The target is a VOC domain-containing protein from Actinomycetes, possibly a single domain of it.

Target sequence: MGSPFAWYDLTTTTDDADNVRTFYSDLLGWTIAPADGSGPYLGWIMDGEQPWAAIVEADTAATGRWVPYVQVEDLDKAVEQATALGATVVAGKTDGPAGTAVTISDPGGAVLALWTPYPGKP

Starting nanobody binder, numbered sequentially along the chain: QVQLQESGGGLVQAGGSLRLSCAGSGRTSSIGYMAWFRQAPGKEREFVSSIDLSSGSPVYRDSVKGRFTIARDNAANAVYLQMNSLKPEDTAVYYCAAARIPYAPDYWGQGTQVTVSS

The predicted pose of the binder on its target:
């Protein structure tokens, strides 16, 4: 059985981005591709040709985190249940190319994204 | 390695139509999704529509359903956004985006301005 986490955001500030990229490339040998175009990303962490994580610019209050993504079937219900269990919402719904995420903090302060694909996707 | 170029923006009166185009070039074989985002002045960039390039399945934000249609042309490495019944609140810079993975677009165009006057 593989990990339930399918994706990761690594949050950093623009000022820290070069040092963060160098840290992981020197320590772990990770290949980090530059971000292209006008998007909000600072880089992509690669396994061959396939990215498995984004380096994302974040405000100082949200920086310095690894944010794993876990898929849920019904995002609204999952967020409602997470809140009842003591989570707080750190970032509301964010739509991507194939699904929607909500970022939460669990009762212990750990951050993760709950993600669901758009309807009609197998 | 992938370049995206938008075209088709402009000024149109409310109730009018525009068709945006986005042409992709470079190493496009690994792209699984293409999408349109928009950003109005002082607002966060927001999702408008996406299409799965393998299945052709489109998705729309609720506020544009029934008015906007996304279509792909895989032979031309392009997507189009037909925008009908335009409203002043549709005024924004529209960005084409492409993604190898479902969680984040890893390629972005420069944007094209759409202005809807009342």
């Amino acid at each position: 059985m593989g990990s339930p986490f399918a994706w990761y955001d690594l949050t950093t500030t623009t000022d820290d981005a070069d040092n963060v990229r160098t840290f992981y490339s020197d320590l772990l040998g990770w290949t980090i591709a530059p971000a292209d175009g006008s998007g909000p990303y600072l880089g992509w962490i690669m396994d061959g040709e396939q990215p498995w994580a984004a380096i994302v610019e974040a405000d100082t209050a949200a920086t310095g985190r690894w944010v794993p993504y876990v898929q849920v079937e019904d995002l609204d219900k999952a967020v409602e249940q997470a809140t009842a269990l003591g989570a707080t919402v750190v970032a509301g719904k964010t739509d991507g190319p194939a699904g929607t995420a909500v970022t939460i903090s669990d009762p212990g302060g750990a951050v993760l994204a709950l993600w669901t694909p758009y309807p009609g996707k197998p | 390695q992938v370049q995206l170029q938008e075209s088709g923006g402009g000024l149109v009166q409310a109730g009018g139509s525009l068709r945006l185009s986005c042409a992709g070039s470079g190493r496009t074989s690994s792209i699984g999704y293409m999408a349109w985002f928009r950003q109005a002045p002082g607002k966060e960039r927001e999702f408008v529509s996406s299409i799965d390039l393998s299945s052709g399945s489109p998705v729309y934000r609720d506020s544009v359903k029934g008015r906007f249609t996304i279509a792909r042309d895989n032979a031309a490495n392009a997507v189009y956004l037909q925008m009908n019944s335009l409203k002043p609140e549709d005024t924004a810079v529209y960005y084409c985006a492409a993604a190898r993975i479902p969680y984040a677009p890893d390629y972005w165009g420069q944007g094209t301005q759409v202005t809807v006057s009342s």

All structures and binding effects described here are predicted by computation, and none has been measured.

What happens when the binder's CDR3 loop takes two mutations, arginine 100 to phenylalanine and alanine 104 to glycine? Arg100 hydrogen-bonds to the backbone of target Glu49 and touches Pro51, while Ala104 rests against target Tyr41 and Trp44.

Prediction: The pair is expected to hurt badly, and no reliable binding arrangement emerges. Losing either arginine's hydrogen bond or alanine's methyl group could be responsible.

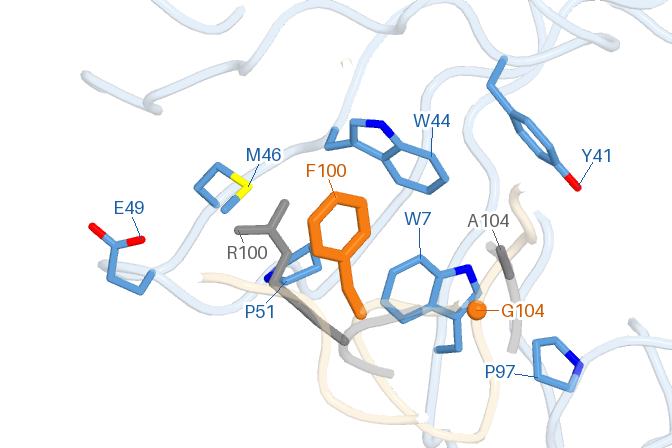
Arginine 100 to phenylalanine and alanine 104 to glycine near target Tyr41, Trp44, Glu49 and Pro51, with old side chains gray, new ones orange and target residues blue. Only one of the repeated predictions is pictured each time, with dashes for its possible hydrogen bonds; the text follows the consensus of the predictions, so the two can differ.

How does the starting binder respond to isoleucine 101 to threonine with aspartate 106 to glutamate? These CDR3 residues touch target Trp7 and Trp44, respectively.

Prediction: The design is superior by the score, and both mutations carry forward. Thr101 contacts target Trp7 and Pro51, while Glu106 stays on Trp44. Binder Ala104 now reaches Trp7, and binder Trp108 trades contact with target Gly37 for a backbone hydrogen bond to Asp36. The loop may sit more snugly, though neither mutation can be credited alone.

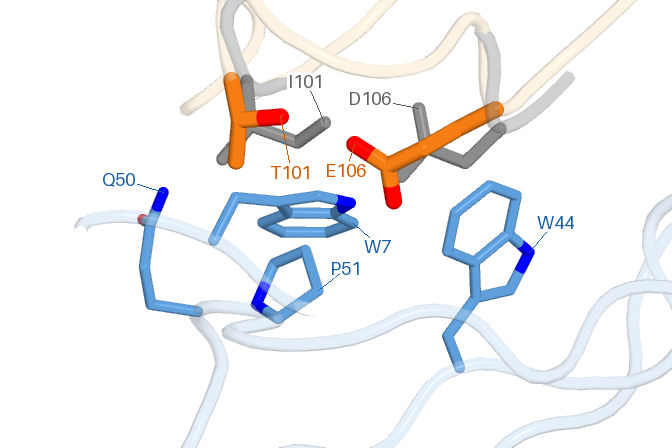
Isoleucine 101 to threonine and aspartate 106 to glutamate, with target Trp7, Trp44 and Pro51.

What follows from proline 102 to valine and tyrosine 103 to valine in the best design so far? Binder Pro102 makes a backbone-to-backbone hydrogen bond with target Ala98 and touches Trp115. Binder Tyr103 lies against target Ala6, Trp7 and Trp115.

Prediction: The calculation strongly disfavors this design and cannot place it with confidence. Valine offers neither proline's rigidity nor tyrosine's broad ring, and either loss may matter.

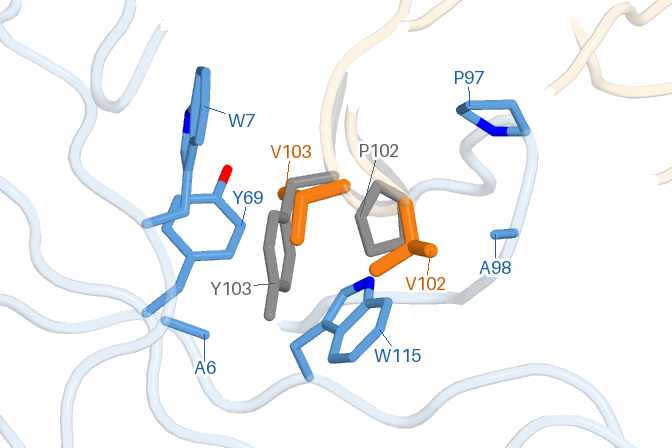
Proline 102 to valine and tyrosine 103 to valine, with target Ala6, Trp7, Ala98 and Trp115.

What about serine 50 to phenylalanine with threonine 101 to tyrosine? Ser50, in the binder's CDR2, hydrogen-bonds to the backbone of target Pro97, and Thr101 meets target Trp7 and Pro51.

Prediction: These mutations are predicted to be very damaging, leaving no dependable model of the complex. Either ring may crowd its site, and phenylalanine cannot replace serine's hydrogen bond.

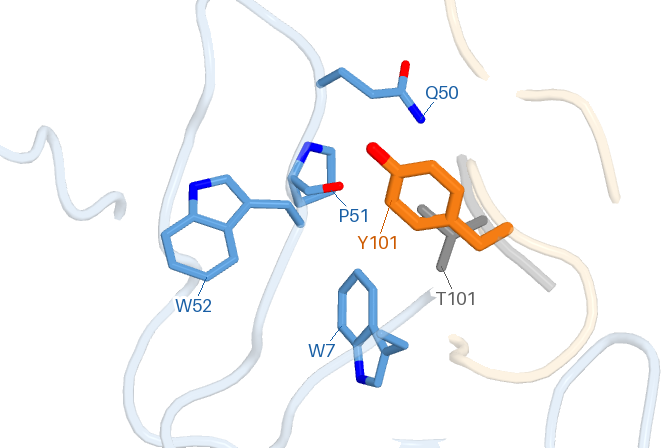
Threonine 101 to tyrosine, laid onto the earlier design's pose near target Trp7, Gln50, Pro51 and Trp52.

How do tyrosine 33 to phenylalanine and alanine 104 to glutamate fare? Tyr33, in the binder's CDR1, touches target Ala98, while Ala104 sits among target Trp7, Tyr41 and Trp44.

Prediction: This design is inferior by the score. Phe33 keeps its contact. Glu104 retains its aromatic neighbors and hydrogen-bonds to target Tyr41 and Tyr69, but comes close to target Asp9. Repulsion between the negative charges may outweigh the new bonds, although losing the hydroxyl at binder position 33 could contribute.

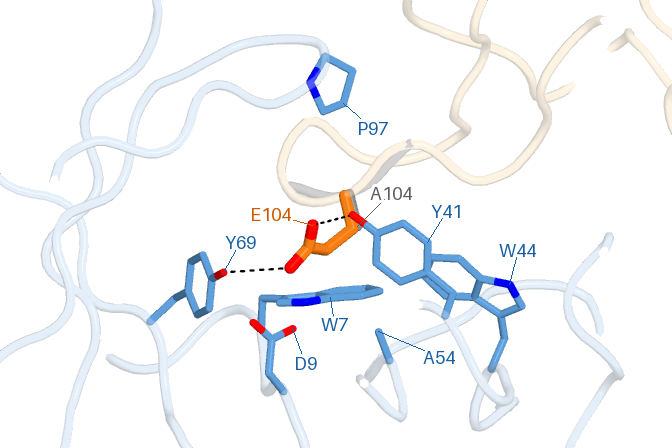
Alanine 104 to glutamate, with target Trp7, Asp9, Tyr41, Trp44 and Tyr69.

What is the effect of glycine 32 to lysine with serine 50 to threonine? Gly32, in the binder's CDR1, has no consistent target partner, while Ser50 bonds to the backbone of target Pro97.

Prediction: The pair is expected to help, and both mutations are kept. Thr50 preserves the hydrogen bond and also touches target Tyr118, plausibly through its extra methyl group. Lys32 makes no stable contact in this model, but its contribution cannot be separated out.

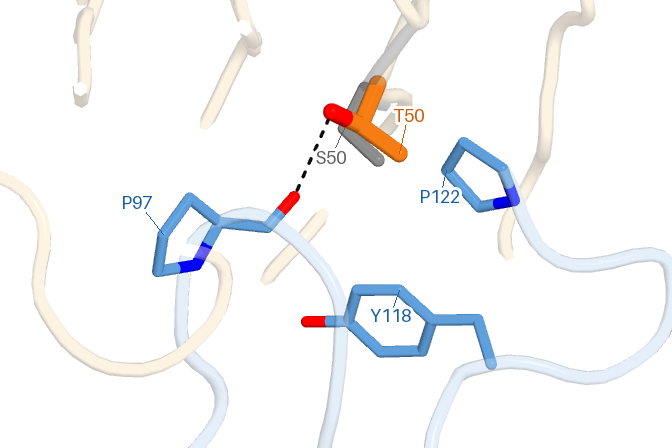
Serine 50 to threonine, with target Pro97, Tyr118 and Pro122.

What if the best design so far receives threonine 101 to tyrosine and tyrosine 103 to leucine? Binder Thr101 contacts target Trp7 and Pro51, and binder Tyr103 contacts target Ala6, Trp7 and Trp115.

Prediction: The result is far inferior by the score, with no credible bound structure. Both designs containing Tyr101 behave this way, suggesting crowding, but each carries a second mutation.

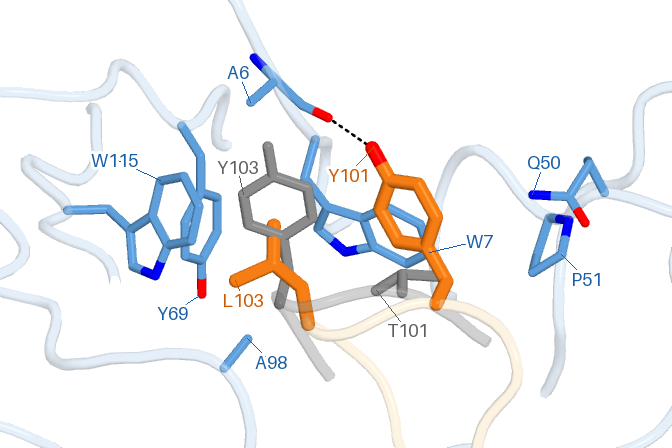
Threonine 101 to tyrosine and tyrosine 103 to leucine, with target Ala6, Trp7, Pro51 and Trp115.

What does tyrosine 33 to arginine do alone? In the best design so far, the binder's tyrosine touches target Ala98 and Pro122.

Prediction: The mutation is disfavored by the calculation. Arg33 keeps Ala98 but loses Pro122. A flexible, charged side chain probably suits these nonpolar neighbors less well than a ring does.

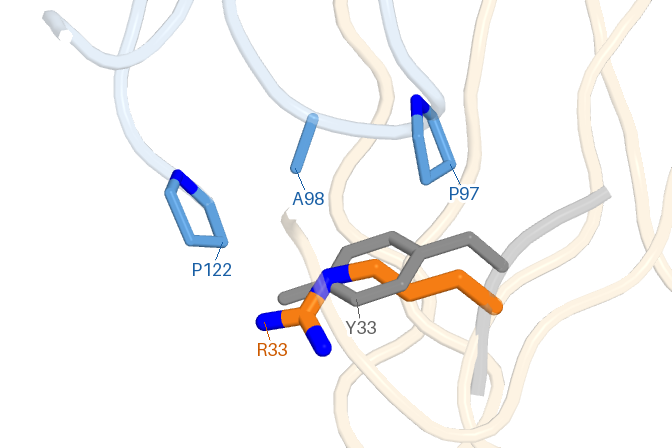
Tyrosine 33 to arginine, with target Pro97, Ala98 and Pro122.

Where do arginine 100 to methionine and threonine 101 to isoleucine lead? Binder Arg100 now has backbone-mediated hydrogen bonds with target Glu49 and Gln50. It also touches target Pro51, as does Thr101, which contacts Trp7 too.

Prediction: A large loss of binding is expected, and the binder's placement becomes uncertain. The starting design accommodates Ile101, so suspicion falls mainly on methionine, which lacks arginine's hydrogen-bonding tip.

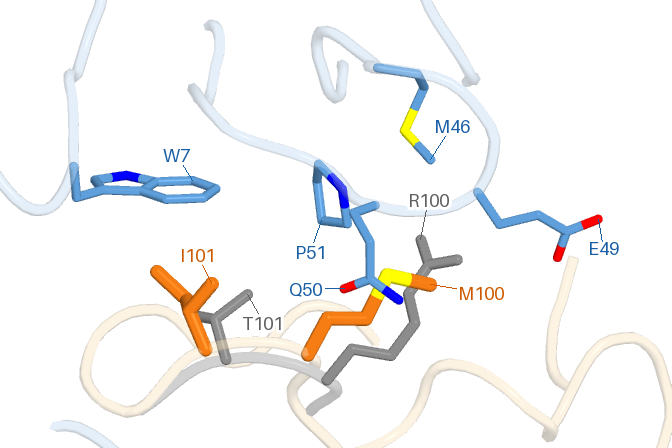
Arginine 100 to methionine and threonine 101 to isoleucine, with target Trp7, Glu49, Gln50 and Pro51.

How does aspartate 52 to glutamate combine with threonine 101 to leucine? Asp52, in the binder's CDR2, touches target Pro122, while Thr101 lies against target Trp7 and Pro51.

Prediction: The combination is heavily disfavored by the calculation. Glu52 has no lasting target contact. Leu101 keeps both partners, but binder Ala104 loses target Trp7. Leucine's bulk may shift the loop, though these modest changes do not fully explain so large a drop.

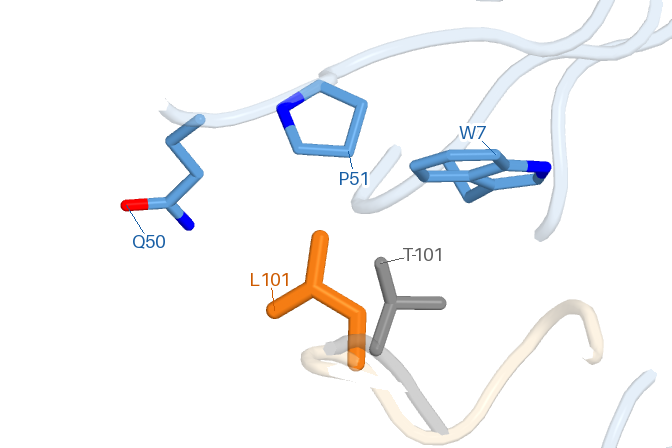
Threonine 101 to leucine, with target Trp7, Gln50 and Pro51.

What comes of proline 105 to tryptophan? This binder CDR3 residue touches target Tyr41 and Pro97.

Prediction: The mutation is predicted to be damaging. Trp105 leaves Tyr41, contacts target Gly96 and Pro97, and hydrogen-bonds to the backbone of Asp95. Binder Tyr33 also gains Pro97. However, in the binder's framework, Phe37 loses target Asp95 and Gly96, and Phe47 loses target Tyr118. The large ring seems to make its contacts at their expense.

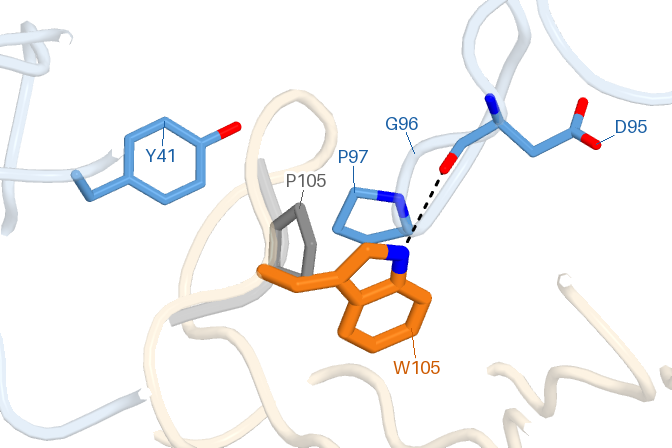
Proline 105 to tryptophan, with target Tyr41, Asp95, Gly96 and Pro97.

What about arginine 100 to valine with threonine 101 to glycine? Together, the original binder residues engage target Trp7, Glu49, Gln50 and Pro51.

Prediction: Shortening both is expected to hurt severely, and the complex cannot be modelled convincingly. Valine lacks arginine's reach and polarity, while glycine may leave a gap and loosen the loop.

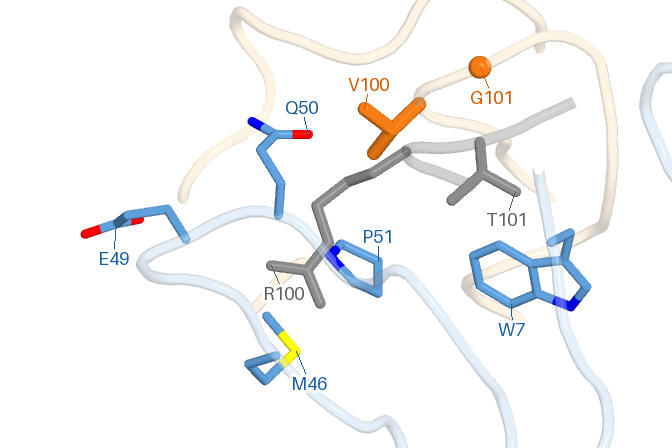
Arginine 100 to valine and threonine 101 to glycine, with target Trp7, Glu49, Gln50 and Pro51.

How do alanine 99 to tyrosine and arginine 100 to tryptophan perform? Ala99, in the binder's CDR3, rests on target Pro97, while Arg100 engages target Glu49, Gln50 and Pro51.

Prediction: This design is greatly inferior by the score and finds no trustworthy position on the target. Tyrosine may not fit alanine's space, and tryptophan may be unable to reproduce arginine's hydrogen bonding.

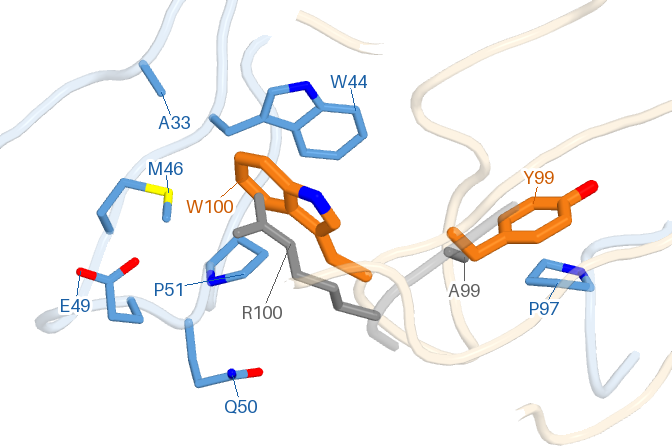
Alanine 99 to tyrosine and arginine 100 to tryptophan, with target Glu49, Gln50, Pro51 and Pro97.

What is the effect of proline 105 to valine? The binder's proline contacts target Tyr41 and Pro97.

Prediction: The mutation is predicted to be advantageous and carries forward. Val105 touches only Pro97, so the contacts do not explain the gain. Valine may relax proline's backbone constraint without adding tryptophan's bulk.

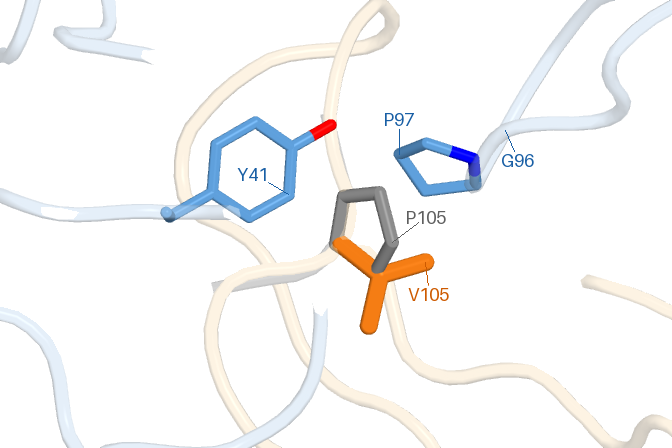
Proline 105 to valine, with target Tyr41, Gly96 and Pro97.

How does tyrosine 103 to leucine fare on its own? In the best design so far, the binder's tyrosine lies against target Ala6, Trp7, Tyr69 and Trp115.

Prediction: The calculation disfavors it. Leu103 keeps the three aromatic partners but loses Ala6, and binder Thr101 loses target Pro51. Leucine probably fills this site less completely. The drop is milder than when Tyr101 accompanies it, again hinting that Tyr101 fits poorly.

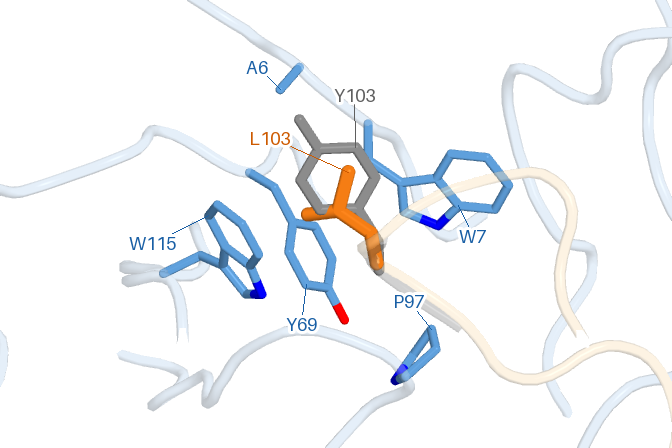
Tyrosine 103 to leucine, with target Ala6, Trp7, Tyr69 and Trp115.

What happens with serine 29 to arginine and tyrosine 107 to valine? Ser29, in the binder's CDR1, has no regular target contact, and Tyr107, in CDR3, only grazes target Asp36.

Prediction: The pair is predicted to be tolerated, with essentially no change, and is not carried forward. Neither new residue holds a target contact, consistent with both lying outside the core of the interface.

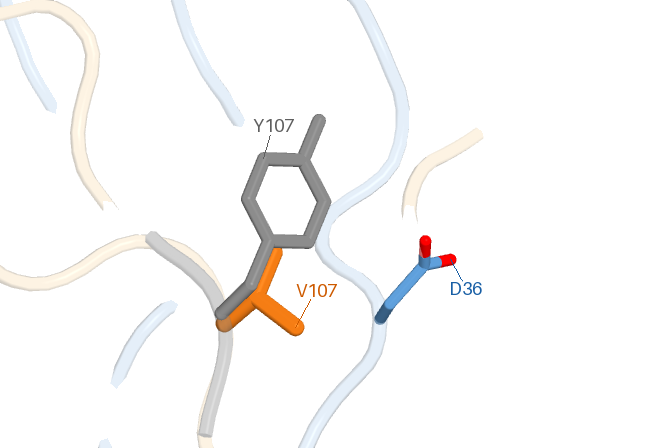
Tyrosine 107 to valine, with target Asp36.

The best design overall combines glycine 32 to lysine, serine 50 to threonine, isoleucine 101 to threonine, proline 105 to valine and aspartate 106 to glutamate. It is far superior to the start by the score, and its interface is predicted with confidence. In this final model, binder Lys32 also hydrogen-bonds to target Gln50.

Final sequence: QVQLQESGGGLVQAGGSLRLSCAGSGRTSSIKYMAWFRQAPGKEREFVSTIDLSSGSPVYRDSVKGRFTIARDNAANAVYLQMNSLKPEDTAVYYCAAARTPYAVEYWGQGTQVTVSS

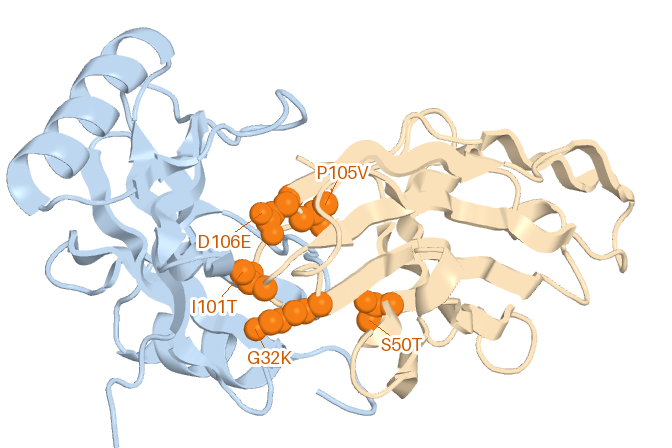
The whole final complex, with the target pale blue, the binder pale orange and side chains that differ from the start as orange spheres.

Against this target, the predictions favor a closely fitted CDR3. Binder Arg100 supplies hydrogen bonds at target Glu49 and Gln50, and every design replacing it fares much worse, though always alongside another mutation. Compact residues appear to suit binder positions 99 and 101, with threonine preferred at 101 beside target Trp7 and Pro51. Binder Pro102, Tyr103 and Ala104 present a rigid turn, a broad ring and a small neutral side chain to the target's aromatic patch of Trp7, Tyr41, Trp44, Tyr69 and Trp115. Binder Glu106 also rests on Trp44.

Around target Pro97, Ala98 and Tyr118, the predictions favor valine at binder position 105, a small hydroxyl-bearing residue at 50 and tyrosine at 33, supported by framework Phe37 and Phe47. They argue against large rings at binder positions 50, 99, 101 and 105, negative charge near target Asp9, and new contacts that displace existing ones.